# A minibinder on the face of a four-helix bundle

The binder covers a helical surface of a four-helix bundle protein from Candidatus Curtissbacteria, where leucine, tyrosine and proline side chains lie among charged glutamates and lysines.

Target sequence: MIYDVTDLDVYNRALKALNLVYRLEKQIPNSHYRLAIQLTSAAEGIPAHIAEGFAKRRSIKEWRRYLDIAMGSSDETITQARAINVLSDHFVKIDKNLCNQVTSEYKIISKQLNKLKNNWVDYYKKI

The starting minibinder, 82 residues long: MPSREEYARMSREELAEIFREAVARLRKNPDDYVASFIIRRAFASAPPENKPALAELLRELLKGIPEAAAIIEVHLERVLKQ

In silico complex, binder last:
Amino acid sequence: MIYDVTDLDVYNRALKALNLVYRLEKQIPNSHYRLAIQLTSAAEGIPAHIAEGFAKRRSIKEWRRYLDIAMGSSDETITQARAINVLSDHFVKIDKNLCNQVTSEYKIISKQLNKLKNNWVDYYKKI
Amino acid sequence: MPSREEYARMSREELAEIFREAVARLRKNPDDYVASFIIRRAFASAPPENKPALAELLRELLKGIPEAAAIIEVHLERVLKQ
Repeated sequence: MIYDVTDLDVYNRALKALNLVYRLEKQIPNSHYRLAIQLTSAAEGIPAHIAEGFAKRRSIKEWRRYLDIAMGSSDETITQARAINVLSDHFVKIDKNLCNQVTSEYKIISKQLNKLKNNWVDYYKKI
Repeated sequence: MPSREEYARMSREELAEIFREAVARLRKNPDDYVASFIIRRAFASAPPENKPALAELLRELLKGIPEAAAIIEVHLERVLKQ
């Protein structure tokens, strides 16, 4: 049963994925601090928007809107990780394997957000 | 975890306690990503009038954790600028 936002697998996954994002942040040179901010802001937005939308879930339109925003933040995180992967060609401290881990993890998160959005009507009917 | 609106309704004292607990976790494990997320989200969501005092508190609490302090300081400055 879904009583709290922590009952959502994608919320917990998005929160845990911040471990990878903050590790990558530490590797980005100060000369590119804006890229680090863009990466972390996008990734942090995912659990934040899920929580905001879940609080408003009596309106299925609002719930789905916030899930769309979270999916947009997940896609932005992937885009930033790809940019950082290119940057790693010039900065040895940036670990390409970590960039790939971030990309792969957020592709999974995007798929889970889409599944949650499409399946929520079924959950409501079961209550 | 509290929503943005719930953080915005918290008193300065409630937010200060959240920061003390989160920084205590960072002292034990500087890689505690949940503690880091809590600090960043709670500070960004805090009432604007409370942000300067809370930033000073965070700077004081983070003494002794220089890597976390440096990263969190960038976040504080960006949020205060807005």

All structures and binding effects here are computational predictions, with no experimental measurement behind them. Each variant is built on, and compared with, the best design so far, called the reference.

## Helix 3 and the leucine-tyrosine patch

What does Arg40Lys do, given that binder Arg40 lies against target Tyr22 and forms salt bridges with Glu25 and Glu44? Computed binding goes down sharply, and no reliable bound arrangement emerges. Lysine keeps the charge, but probably cannot span both glutamates as arginine's broad guanidinium group does.

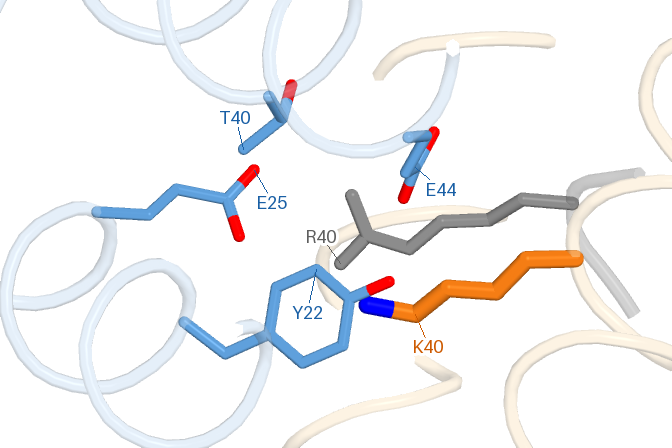
Arg40Lys, with the old side chain gray, the new one orange, and target Tyr22, Glu25, Thr40 and Glu44 blue. In every panel, a dashed line is a polar contact in that particular model; a bond that most other predictions lack is treated as absent in the text.

How does Phe37Ile fare, where the binder's ring rests among target Leu15, Leu18, Tyr22, Glu44 and Pro47? It brings a large drop in computed binding. The binder's placement becomes uncertain, perhaps because a short, branched side chain cannot cover this patch.

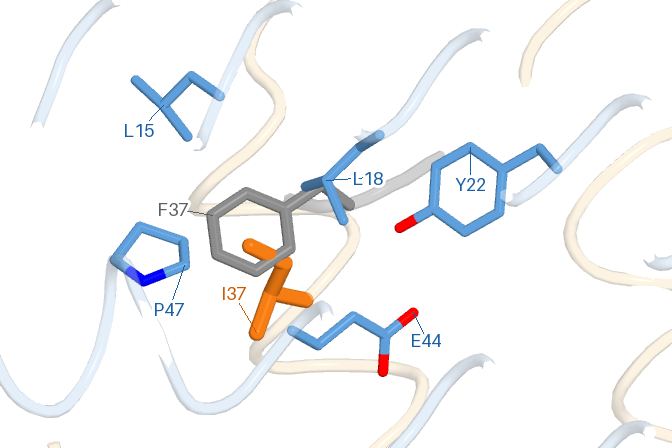
Phe37Ile beside target Leu15, Leu18, Tyr22, Glu44 and Pro47.

## Helix 5 and its neighbors in helix 3

What follows from Arg78His, at a binder position that only grazes target Ile37? Computed binding goes up greatly, and this variant becomes the reference. His78 settles against Ile37, whose nonpolar side chain may suit a compact ring better than a flexible, charged arginine.

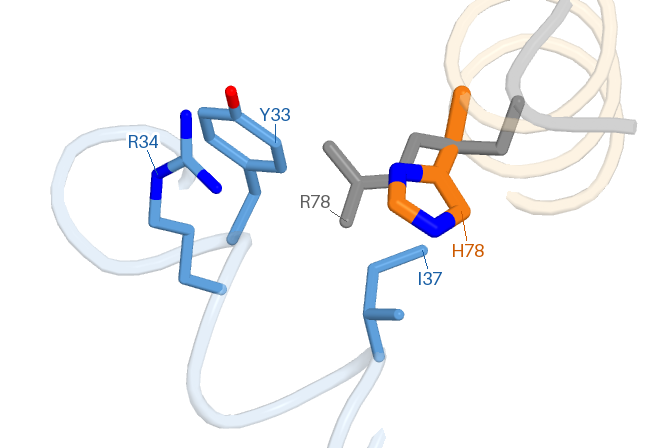
Arg78His near target Tyr33, Arg34 and Ile37.

What about Ser36His + Ile71Leu, where the serine touches target Tyr22 and the isoleucine meets target Glu25 and Lys26? Computed binding holds about level, so neither is kept. Both new residues retain those partners; each may be tolerated, or their effects may cancel.

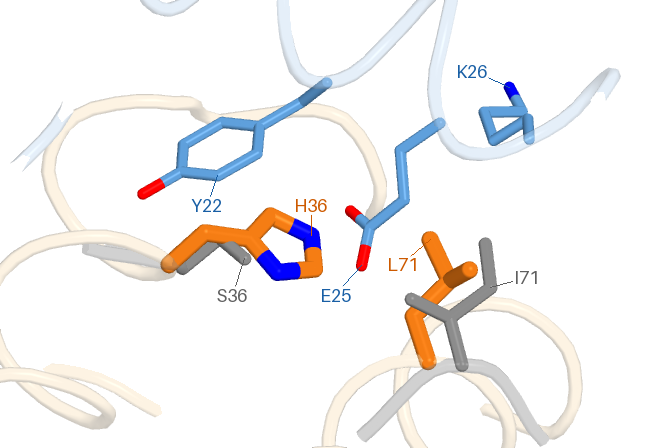
Ser36His + Ile71Leu with target Tyr22, Glu25 and Lys26.

How does Ile71His affect that same contact with target Glu25 and Lys26? Computed binding goes down. Histidine still touches both, so the contacts alone do not explain the loss, though an aliphatic residue may better suit their hydrocarbon stems.

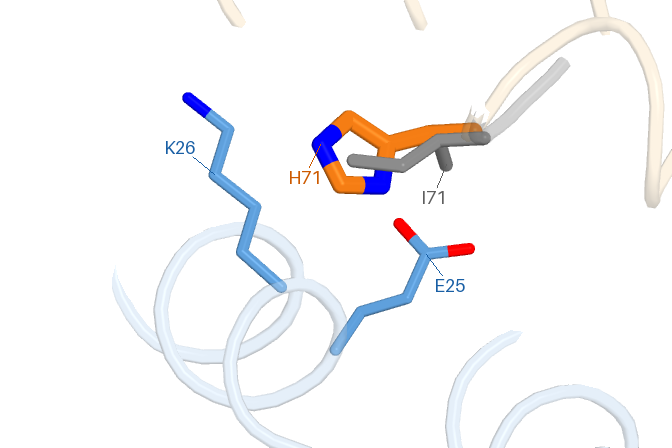
Ile71His beside target Glu25 and Lys26.

## Helix 3 and the preceding loop

What happens when Phe37Met replaces the ring lying on target Leu15, Leu18, Tyr22, Glu44 and Pro47? Computed binding falls steeply, leaving no dependable pose. Methionine is hydrophobic too, which suggests that the ring's shape and rigidity matter.

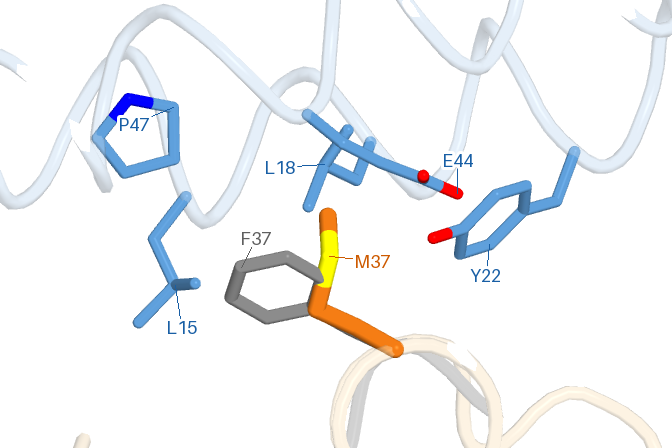
Phe37Met laid onto the earlier design's pose, with target Leu15, Leu18, Tyr22, Glu44 and Pro47.

And Phe37Ile on that patch, now that the binder carries His78? Again computed binding goes far down, with no trustworthy placement. His78 apparently cannot make up for the missing phenylalanine.

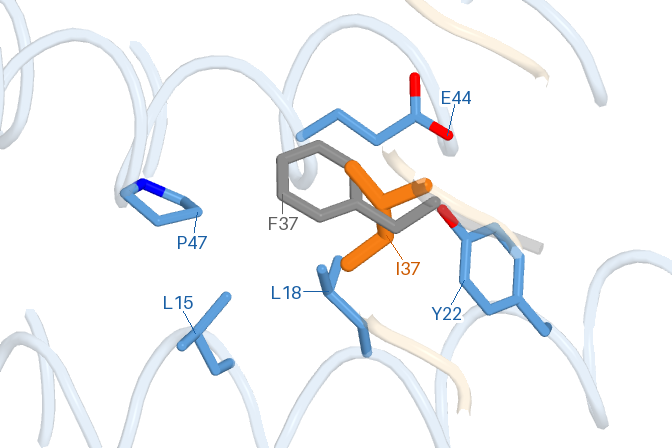
Phe37Ile among target Leu15, Leu18, Tyr22, Glu44 and Pro47.

What comes of Asp31His, in a binder loop where aspartate forms a salt bridge with target Lys26? Computed binding is essentially unchanged, and Asp31 stays. His31 finds no lasting partner and the binder sits differently, making the salt bridge's own contribution hard to judge.

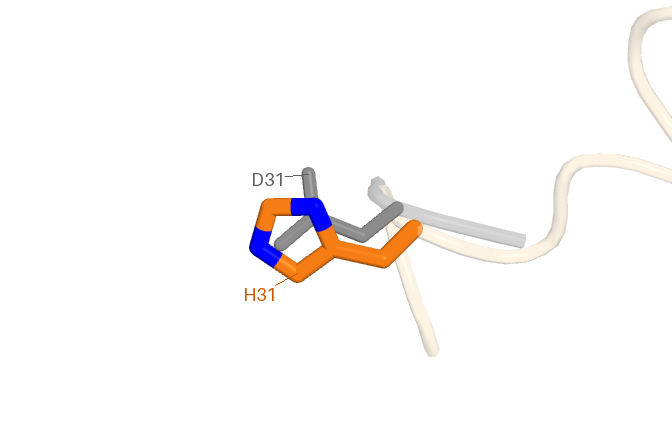
Asp31His with the old binder laid onto the new pose and no target residue close enough to draw.

Does Ser36Gln matter, where the binder's serine meets target Tyr22? Computed binding hardly moves, and the reference stands. Glutamine touches the same tyrosine, seemingly gaining nothing from its extra length.

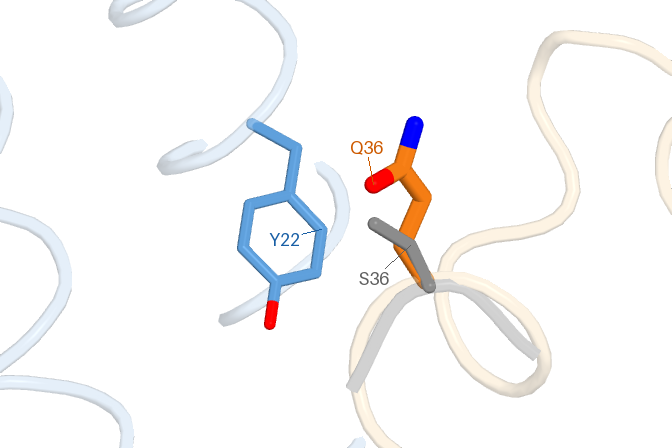
Ser36Gln next to target Tyr22.

What does Arg40Tyr do to the binder's contact with target Tyr22 and its salt bridges to Glu25 and Glu44? It sends computed binding down heavily, and the binder cannot be placed reliably. Tyrosine lacks the charge; taken with the lysine variant, this suggests that both charge and geometry count.

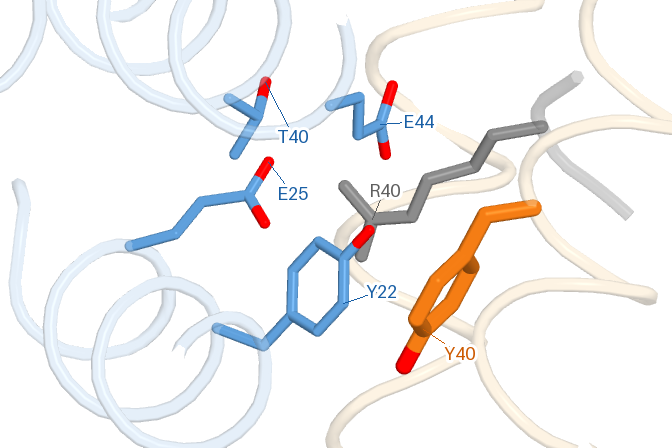
Arg40Tyr with target Tyr22, Glu25, Thr40 and Glu44.

How does Ser36Asn compare with the serine against target Tyr22? Computed binding goes up, and Asn36 joins the reference. Its partner is still Tyr22, so the contacts offer no clear cause; a short amide may fit there better than glutamine's longer one.

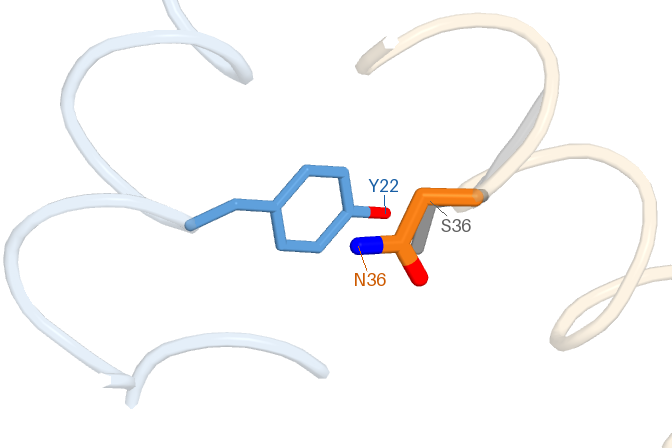
Ser36Asn next to target Tyr22.

## Along helices 3 and 5

What results from Val34Ile + Ile71Leu, where the valine has no persistent target contact and the isoleucine touches target Glu25 and Lys26? Computed binding rises, and both substitutions are carried forward. Ile34 brushes target Leu15, while Leu71 keeps the old partners. Added nonpolar contact may help, but neither substitution is tested alone.

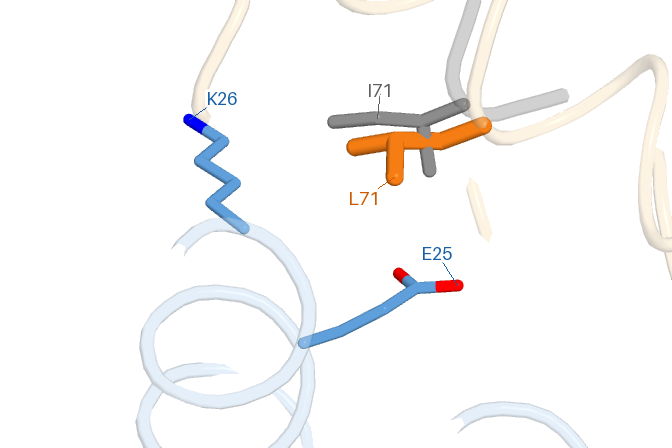
The Ile71Leu substitution beside target Glu25 and Lys26.

What of Lys81Arg, where the binder's lysine makes no sustained contact with the target? Computed binding stays much the same, and lysine remains. Arginine finds no steady partner either, probably explaining the indifference.

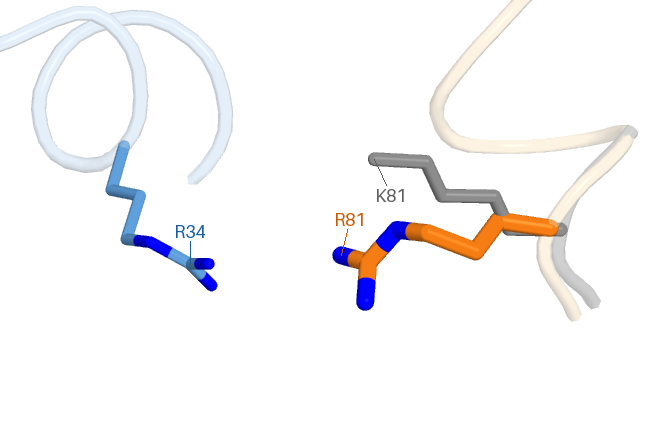
Lys81Arg near target Arg34.

How does Leu71Ser play out, with the leucine resting on target Glu25 and Lys26? The result is lower computed binding. Serine only skims Glu25, and although binder Glu67 gains a salt bridge with Lys26, that apparently does not replace the lost nonpolar contact.

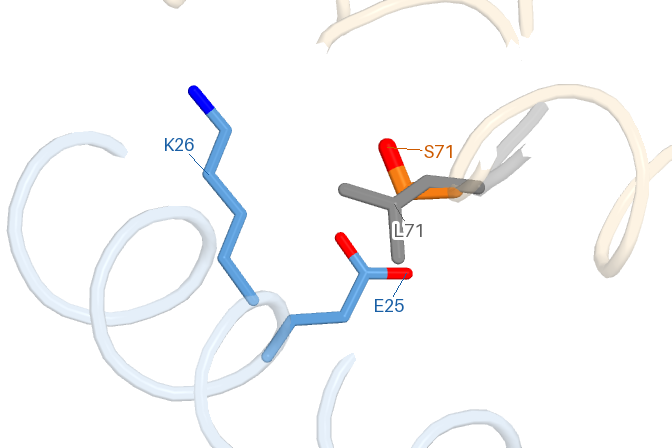
Leu71Ser beside target Glu25 and Lys26.

What does His78Leu do where the binder's histidine leans on target Ile37? Computed binding drops a long way. The binder adopts a different pose, with Leu78 against target Asn19 and Tyr22. Hydrophobicity alone seems insufficient to hold this position on Ile37.

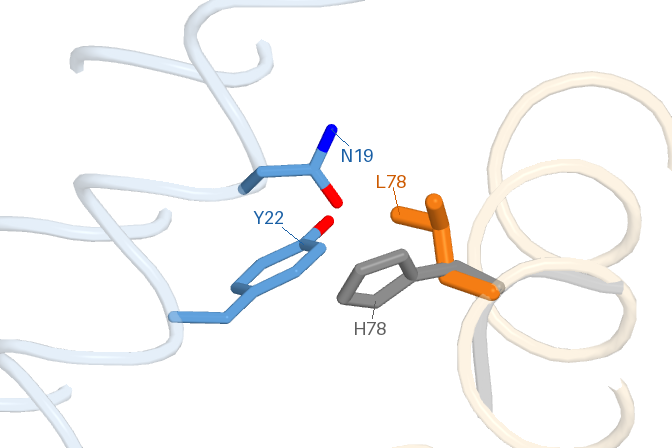
His78Leu with the old binder laid onto the new pose, showing target Asn19 and Tyr22.

What happens with Arg41Leu, where the arginine lies against target Ala48? Computed binding goes up, making this the reference. Leu41 has only slight contact with Ala48, but binder Arg4 now reaches that alanine, and binder Glu5 forms a salt bridge with target Lys56. The smaller, neutral residue may let helix 1 approach.

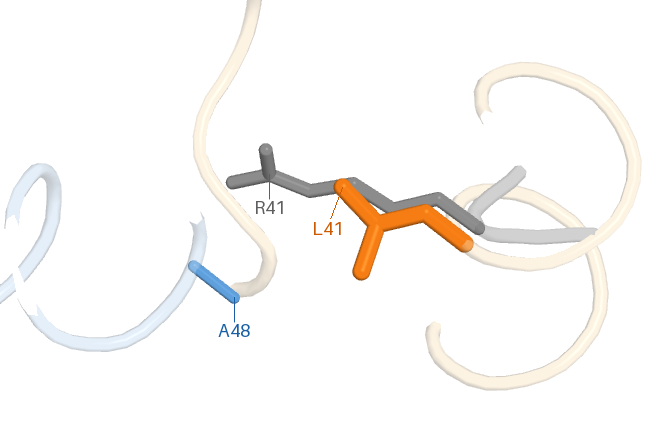
Arg41Leu near target Ala48.

In this setting, what does Phe37Ile do to the ring's contact with target Leu15, Leu18, Tyr22, Glu44 and Pro47? Computed binding goes down sharply once more. Isoleucine keeps the leucines and tyrosine but loses Glu44 and Pro47, supporting the idea that it cannot span the patch.

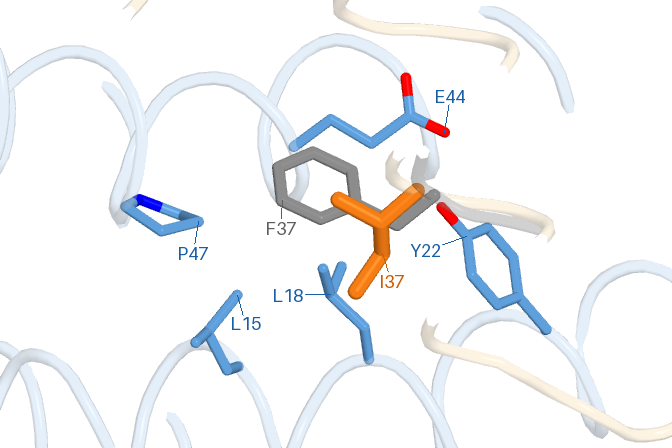
Phe37Ile with target Leu15, Leu18, Tyr22, Glu44 and Pro47.

## The whole interface

The best design carries Val34Ile + Ser36Asn + Arg41Leu + Ile71Leu + Arg78His. Its computed binding is far above that of the start, and its interface is predicted with confidence.

Final sequence: MPSREEYARMSREELAEIFREAVARLRKNPDDYIANFIIRLAFASAPPENKPALAELLRELLKGIPEAAALIEVHLEHVLKQ

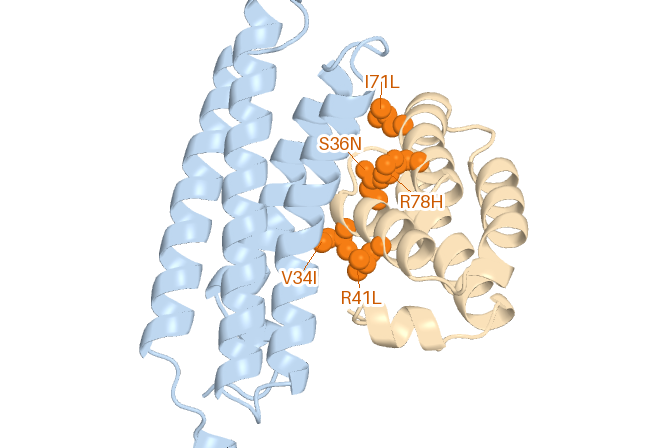
The final complex, with the target pale blue, the binder pale orange and side chains that differ from the start as orange spheres.

What, then, does this target want from a binder? The predictions favor a helix 3 anchored by Phe37, whose ring stretches from the target's leucines to Pro47, and by Arg40, which bridges target Glu25 and Glu44. Nearby, they favor asparagine at binder position 36 against target Tyr22, and leucine at 41, which comes with helix 1 salt bridges to target Glu52 and Lys56. Binder Ile34 touches target Leu15, though its separate contribution is unknown.

On helix 5, the predictions favor histidine at 78 against target Ile37, and leucine or isoleucine at 71 across target Glu25 and Lys26. In the binder, they argue against isoleucine or methionine at 37, lysine or tyrosine at 40, histidine or serine at 71, and leucine or arginine at 78. At the anchoring positions, keeping the charge or the hydrophobicity appears insufficient without the matching shape.